Nanobody design against ribosomal protein mL53

A proline in a loop of mL53, a large ribosomal subunit protein from Chytriomycetaceae, marks the site addressed here. Beside it lie an isoleucine, strand residues and a helix bearing arginines and hydrophobic side chains.

Target sequence, possibly one domain of the protein: MAPAFLAFVDKLAINFAPIAKSSRSARTFLFQITADGHKDLNPKLALAVNQNDSIRKPSIEVTYRDKKHLVIESGSLKVADIMRDIQKHAKKLQLEEDTKNSS

Starting nanobody: QVQLVESGGGLVQAGGSLRLSCAASGSLSRFDSMGWYRQAPGKERELVAAILLMVNLPYYADSVKGRFTISRDNAKNTVYLQMNSLKPEDTAVYYCAAIEYETDTLYWGQGTQVTVSS

Computed backbone of the complex, before any changes:
Amino acid sequence: MAPAFLAFVDKLAINFAPIAKSSRSARTFLFQITADGHKDLNPKLALAVNQNDSIRKPSIEVTYRDKKHLVIESGSLKVADIMRDIQKHAKKLQLEEDTKNSS
Amino acid sequence: QVQLVESGGGLVQAGGSLRLSCAASGSLSRFDSMGWYRQAPGKERELVAAILLMVNLPYYADSVKGRFTISRDNAKNTVYLQMNSLKPEDTAVYYCAAIEYETDTLYWGQGTQVTVSS
């Protein structure tokens, strides 16, 4: 299932080498965020998949709908760590949305 | 544990075509990514094409875009590289490579020679 934080993300760029050990979490992250339902969560998400064999430091770049920008160097991180880092700000945006709806 | 066997190399005139095959000793579902590297004499090995198997997403080096196509046949546990409009600078030993999903182990084939004469 695609992660719910996608609803709060405008742009997502995933930068990695196609066949490299250090890019495993970036490749797995790409698989998980393109899982079924991701278009229902955010049909306007701008997803960039940047593959280049010379990339030594894979990264994931997130631009949230409030324009906050996050860059994660993913080469030494597990997918769960990447998800947790992105979810921190998405949780704040979810709480703000929930507060608006209750008032 | 995992064996990758390349075939399909040979001598071809410029403008010709070849199809390389990489047969894996087990199911392709165990791999995260597979692809083809090449190494010309005196040069460093370079990635030519790859496929992210779980999302079926190909990659091509700029030097081969529009001429080479990577594909797979899951029933035969085989990845292919269709090479069209071959040029003398495509002459190299071509190696299949794969990263196993669970172990993150990189496997290499033995290589197959491609020679493109002018």

All structures are models, and every effect on binding described here comes from computation rather than experiment. Residues are numbered sequentially along each chain, not by an antibody scheme.

The starting nanobody meets the target's P18 and I19 with framework residues and all three CDRs. CDR2 also reaches target F31, V49 and Q51, while CDR3 lies by target K21 and R24. Each trial makes its replacements in the running best, initially this design, and is compared with it.

Trial 1, L52F+Y59G, is expected to be a much weaker binder. In CDR2, L52 rests against target F16 and R27, and Y59 against target P18 and Q51. The variant cannot be placed reliably on the target, so crowding by the new ring cannot be told apart from loss of the tyrosine.

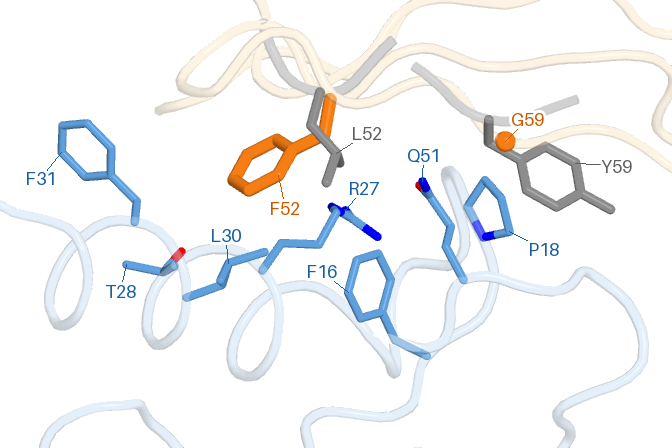
L52F+Y59G near target F16, P18, R27 and Q51, with old side chains gray, new ones orange and target residues blue. Dashes in these pictures mark polar contacts in a single prediction; the text counts only contacts that most of the models share.

In trial 2, L57M is predicted to be harmless. The CDR2 leucine touches target V49, and the longer methionine reaches target L30 as well. Either greasy side chain seems to suit this patch, and the leucine stays.

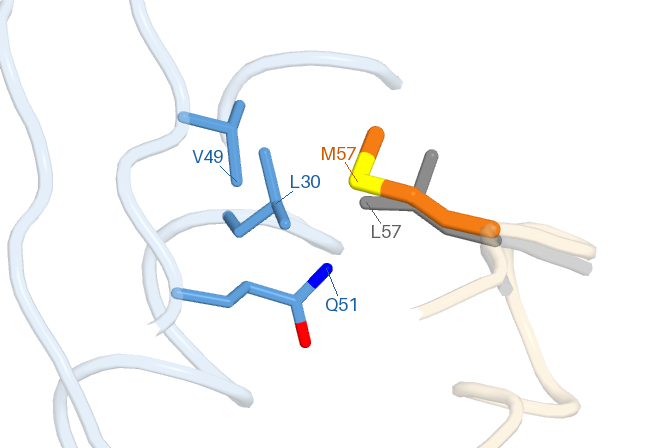
L57M with target L30, V49 and Q51.

Trial 3, V55I, ranks about level with the running best. Isoleucine keeps this CDR2 position's contact with target F31 and extends to target L30, but the extra carbon brings no evident benefit and is not kept.

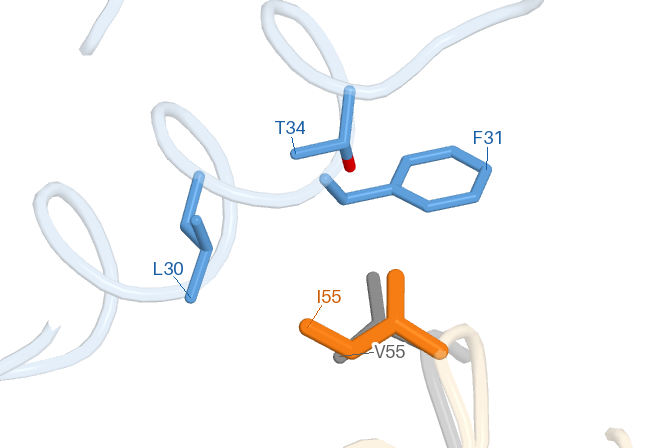
V55I with target L30, F31 and T34.

Trial 4 makes E102D in CDR3, and the predicted effect is neutral. Glutamate only grazes target R24, whereas aspartate forms a salt bridge with it. Water may offset much of that pairing's value, and the replacement is dropped.

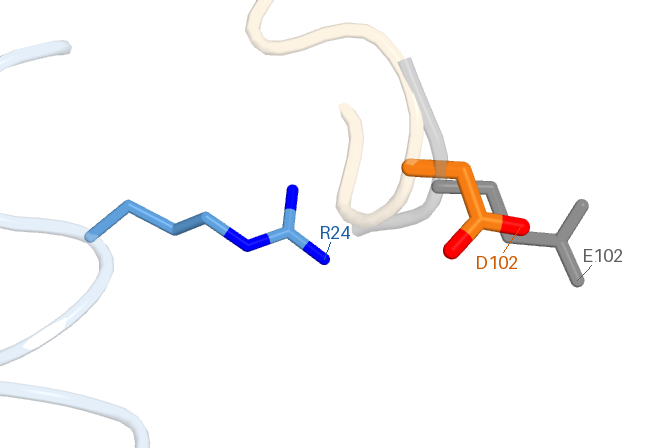
E102D with target R24.

With S33Y, trial 5 is less likely to bind, by the model. The CDR1 serine hydrogen-bonds to the backbone of target P18. Tyrosine gives this up to contact target F16, P18, I19 and R27 and to bond with target Q51. Binder D104 gains a salt bridge to target R27, but binder L52 loses target F16. The new contacts apparently do not repay the disturbed fit.

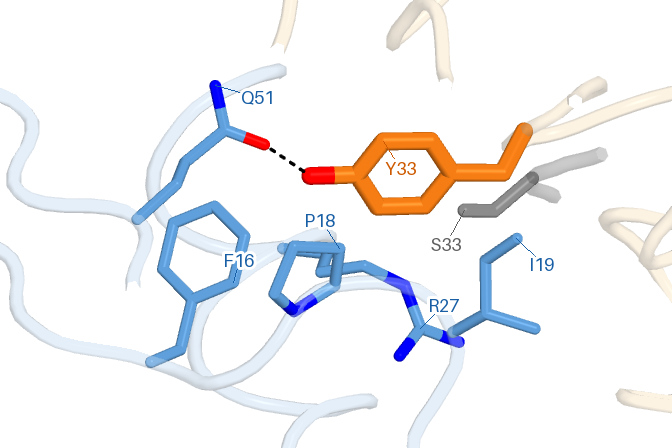
S33Y with target F16, P18, I19, R27 and Q51.

Trial 6, G35T, ranks far lower. This CDR1 glycine just brushes target I19, and with threonine the model finds no dependable binding position. A branched side chain may take up room that the target loop needs.

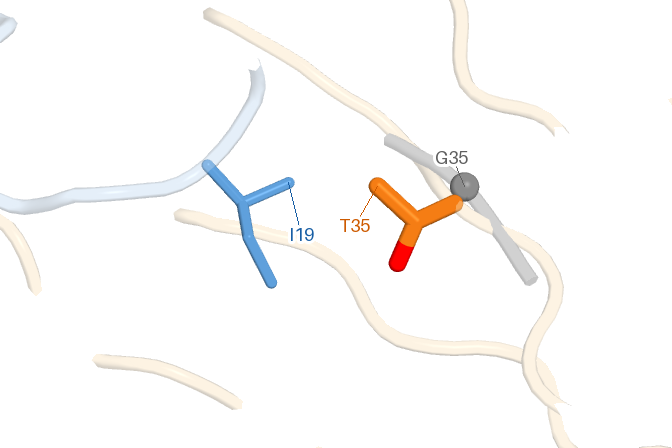
G35T with target I19.

Trial 7, S33W+M54F, is expected to bind about as well as the running best. Tryptophan trades the serine's hydrogen bond for contact with target I19, and phenylalanine meets target F31 as the CDR2 methionine does. Binder L47 loses target D53, and binder A50 loses target I19. Bulk at position 33 is thus not always costly, though the two replacements could offset each other. Neither is kept.

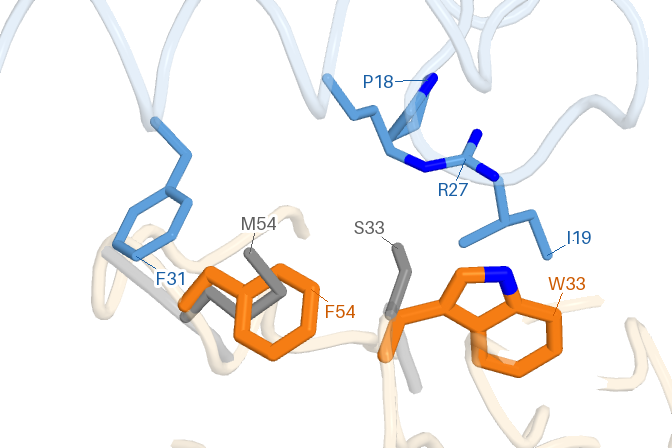
S33W+M54F with target P18, I19, R27 and F31.

In trial 8, E102G is predicted to be helpful. In place of the glutamate's glancing contact, the glycine backbone hydrogen-bonds to target R24, and the equivalent bond from binder Y101 disappears. CDR3 may settle differently around the arginine, although one bond exchanged for another does not explain the gain by itself. This becomes the running best.

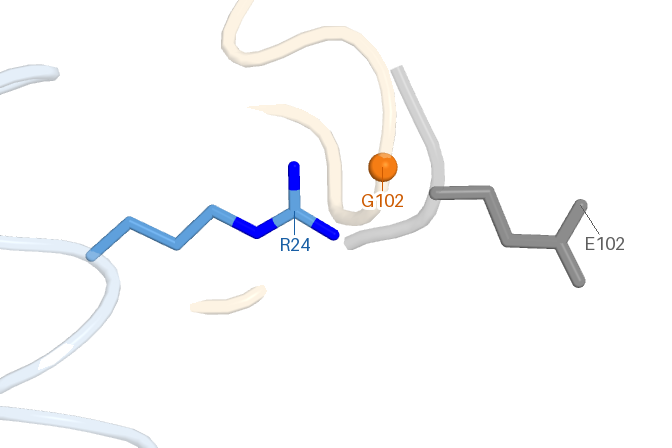
E102G with target R24.

Trial 9, A50P, is much less likely to bind, by the model. The alanine at the start of CDR2 sits against target P18 and I19, while the proline variant yields no trustworthy complex. Proline lacks a backbone NH and plausibly distorts the strand supporting the target loop.

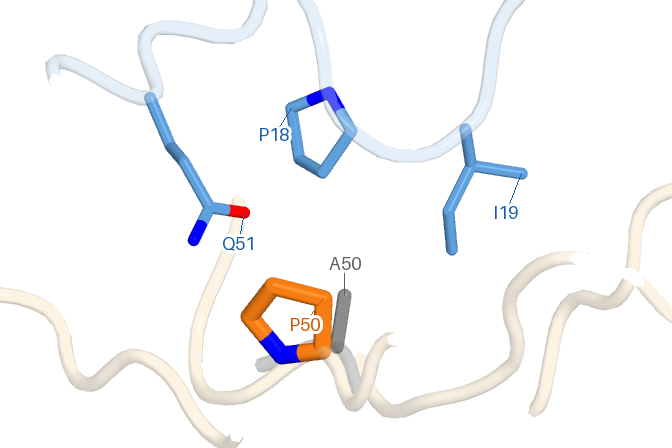
A50P with target P18, I19 and Q51.

For Y59K, in trial 10, the predicted effect is strongly negative. Lysine still touches target Q51 and bonds to its backbone, and binder L52 gains contact with that residue too. The tyrosine's contact with target P18 is gone, however. Aromatic rings pack well against proline, and a polar bond seems a poor substitute.

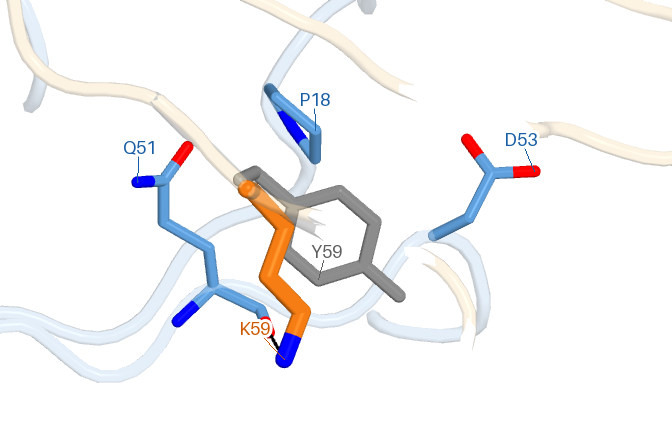
Y59K with target P18, Q51 and D53.

Trial 11, D104N, is expected to be a stronger binder. In the running best, this CDR3 aspartate lies against target K21 and R24 and forms a salt bridge with the latter. Asparagine still touches both, but exchanges the bridge for a hydrogen bond to the backbone of target K21. Framework Y37 also gains contact with target I19 and a bond to its backbone. An amide can donate to a backbone carbonyl, unlike a carboxylate, which may seat the loop better. D104N is carried forward alongside E102G.

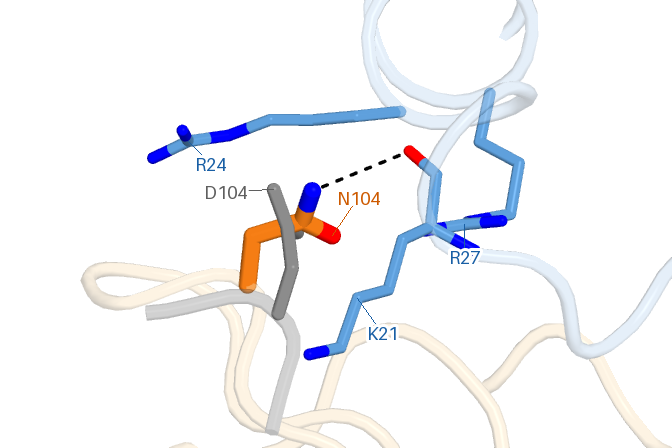
D104N with target K21, R24 and R27.

L57N, in trial 12, is predicted to be harmful. Asparagine hydrogen-bonds to target Q51 but abandons the leucine's contact with target V49. Since methionine is tolerated here, the position appears to need hydrophobic character more than a particular shape.

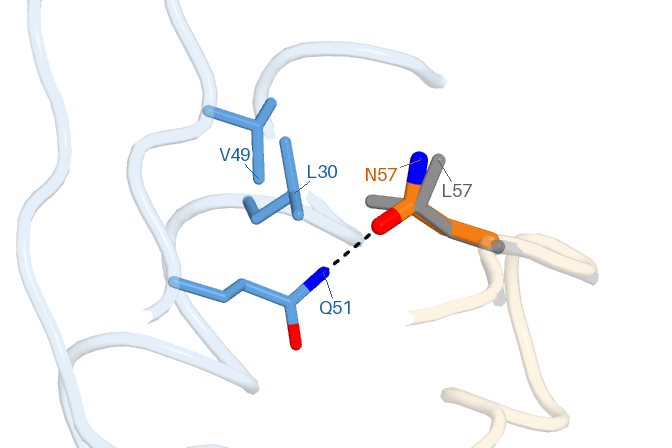
L57N with target L30, V49 and Q51.

Trial 13, M54R+L57M, ranks higher. Arginine keeps the methionine's contact with target F31 and adds both contact and a hydrogen bond with target T28, as suits a long chain with a polar tip. M57 again spans target L30 and V49, and binder L52 picks up target Q51. The neutral result for L57M in trial 2 points toward the arginine, but that is in another background and M54R is not tried alone. Both join the running best.

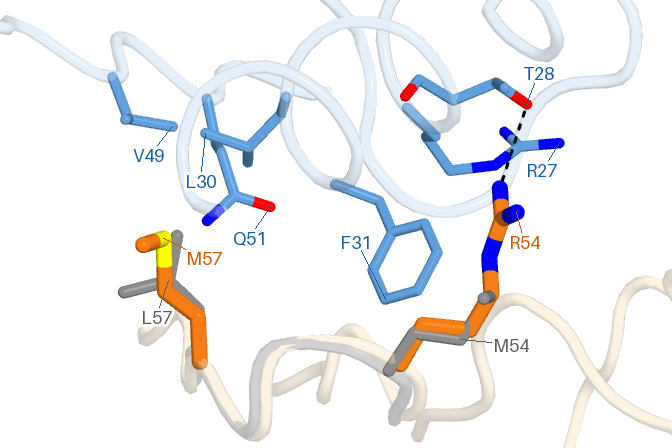
M54R+L57M with target R27, T28, L30, F31, V49 and Q51.

Trial 14, I99S+L106N in CDR3, is expected to be a weaker binder. I99 covers target I19, A20 and K21, whereas serine only bonds to target R27. N106 bonds to the backbone of target I19 and rests on target K21, residues the leucine hardly reaches. Elsewhere, binder D32 and L52 gain target F31 while losing their packing on target R27 and P18 respectively, binder P58 bonds to target Q51, and binder Y37 loses its hydrogen bond. Less hydrophobic cover on the loop is a plausible cause, though the replacements are not separated.

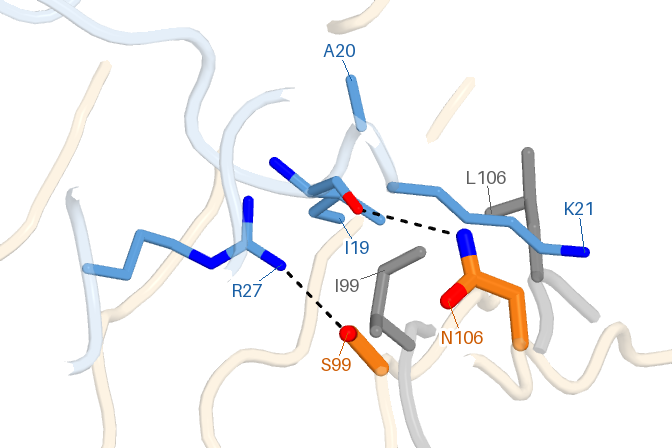
I99S+L106N with target I19, A20, K21 and R27.

Trial 15 restores the glutamate with G102E and ranks about the same. The backbone bond to target R24 persists and binder Y101 regains its own, while binder N104 loses a bond it has to target R27 in the running best. Glycine's earlier advantage therefore seems to depend on the surrounding residues. G102 is retained.

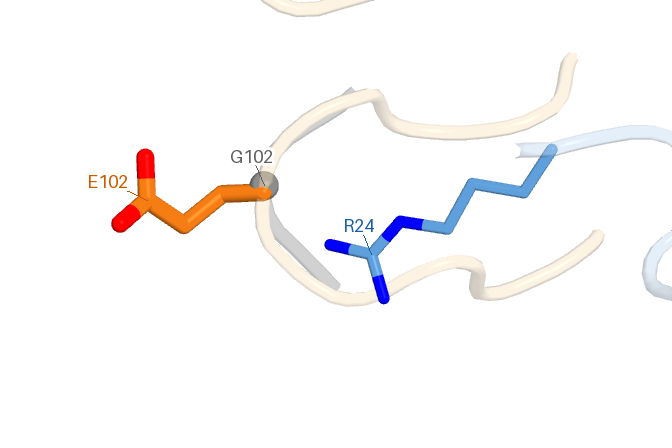
G102E with target R24.

In trial 16, the predicted effect of Y101P+N104K is sharply negative. Y101 only skims target R24, and proline makes no lasting contact. Lysine barely reaches target K21, forfeiting the asparagine's bonds to target K21 and R27 and its contact with target R24. Binder Y37 also loses target I19, and binder L52 loses target P18. Repulsion from this basic patch, a stiffened CDR3, or both could be responsible.

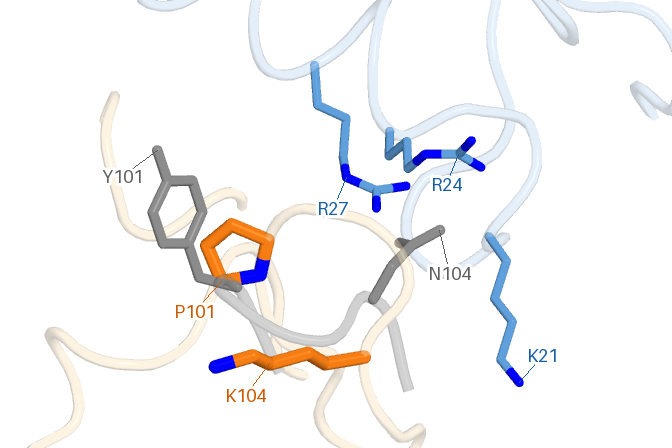
Y101P+N104K with target K21, R24 and R27.

Trial 17, Y59P, is less likely to bind, by the model. Proline holds neither of the tyrosine's partners, target P18 and Q51. Binder V55 gains target L30 and binder Y60 gains target Q51, but binder L52 loses target P18 and R27, and binder R54 loses its bond to target T28. As with lysine, removing the ring seems to cost a central contact.

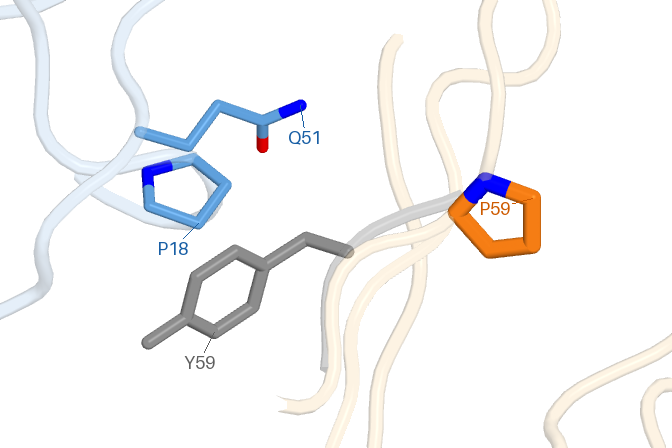
Y59P with target P18 and Q51.

The overall best is the design from trial 13, carrying M54R+L57M+E102G+D104N. It ranks far higher than the start, and its interface is predicted with confidence.

Final nanobody: QVQLVESGGGLVQAGGSLRLSCAASGSLSRFDSMGWYRQAPGKERELVAAILLRVNMPYYADSVKGRFTISRDNAKNTVYLQMNSLKPEDTAVYYCAAIEYGTNTLYWGQGTQVTVSS

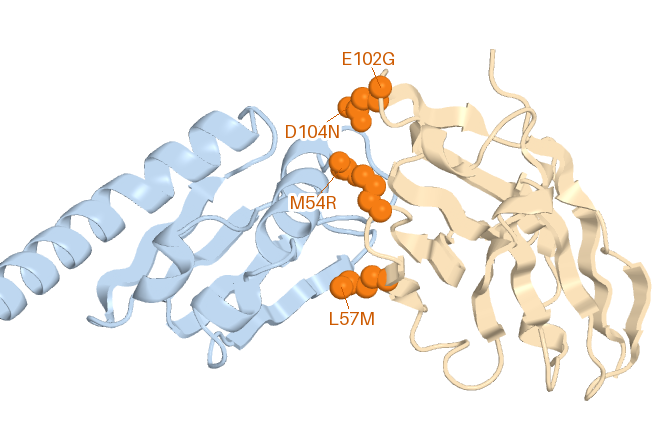
The final complex, with the target pale blue, the binder pale orange and side chains that differ from the start as orange spheres.

The predictions favor a binder that fits closely around target P18 and I19. On the binder, this means an aromatic Y59, hydrophobic L47, L52 and I99, small residues at 35 and 50, and hydrogen bonds from S33 and Y37 to the loop's backbone. Of these, only positions 33, 35, 50 and 59 are varied alone. Toward target L30, F31 and V49, the model accepts valine or isoleucine at binder position 55 and prefers leucine or methionine at 57, with R54 reaching on to target T28.

At the target's basic K21, R24 and R27, binder D32 supplies a salt bridge, but the predictions favor a neutral amide at binder position 104, and a backbone bond at 102 serves without a charged side chain. They argue against proline at 50 or 59, threonine at 35, tyrosine at 33, the pairing of P101 with K104, and trading hydrophobic packing for an isolated hydrogen bond.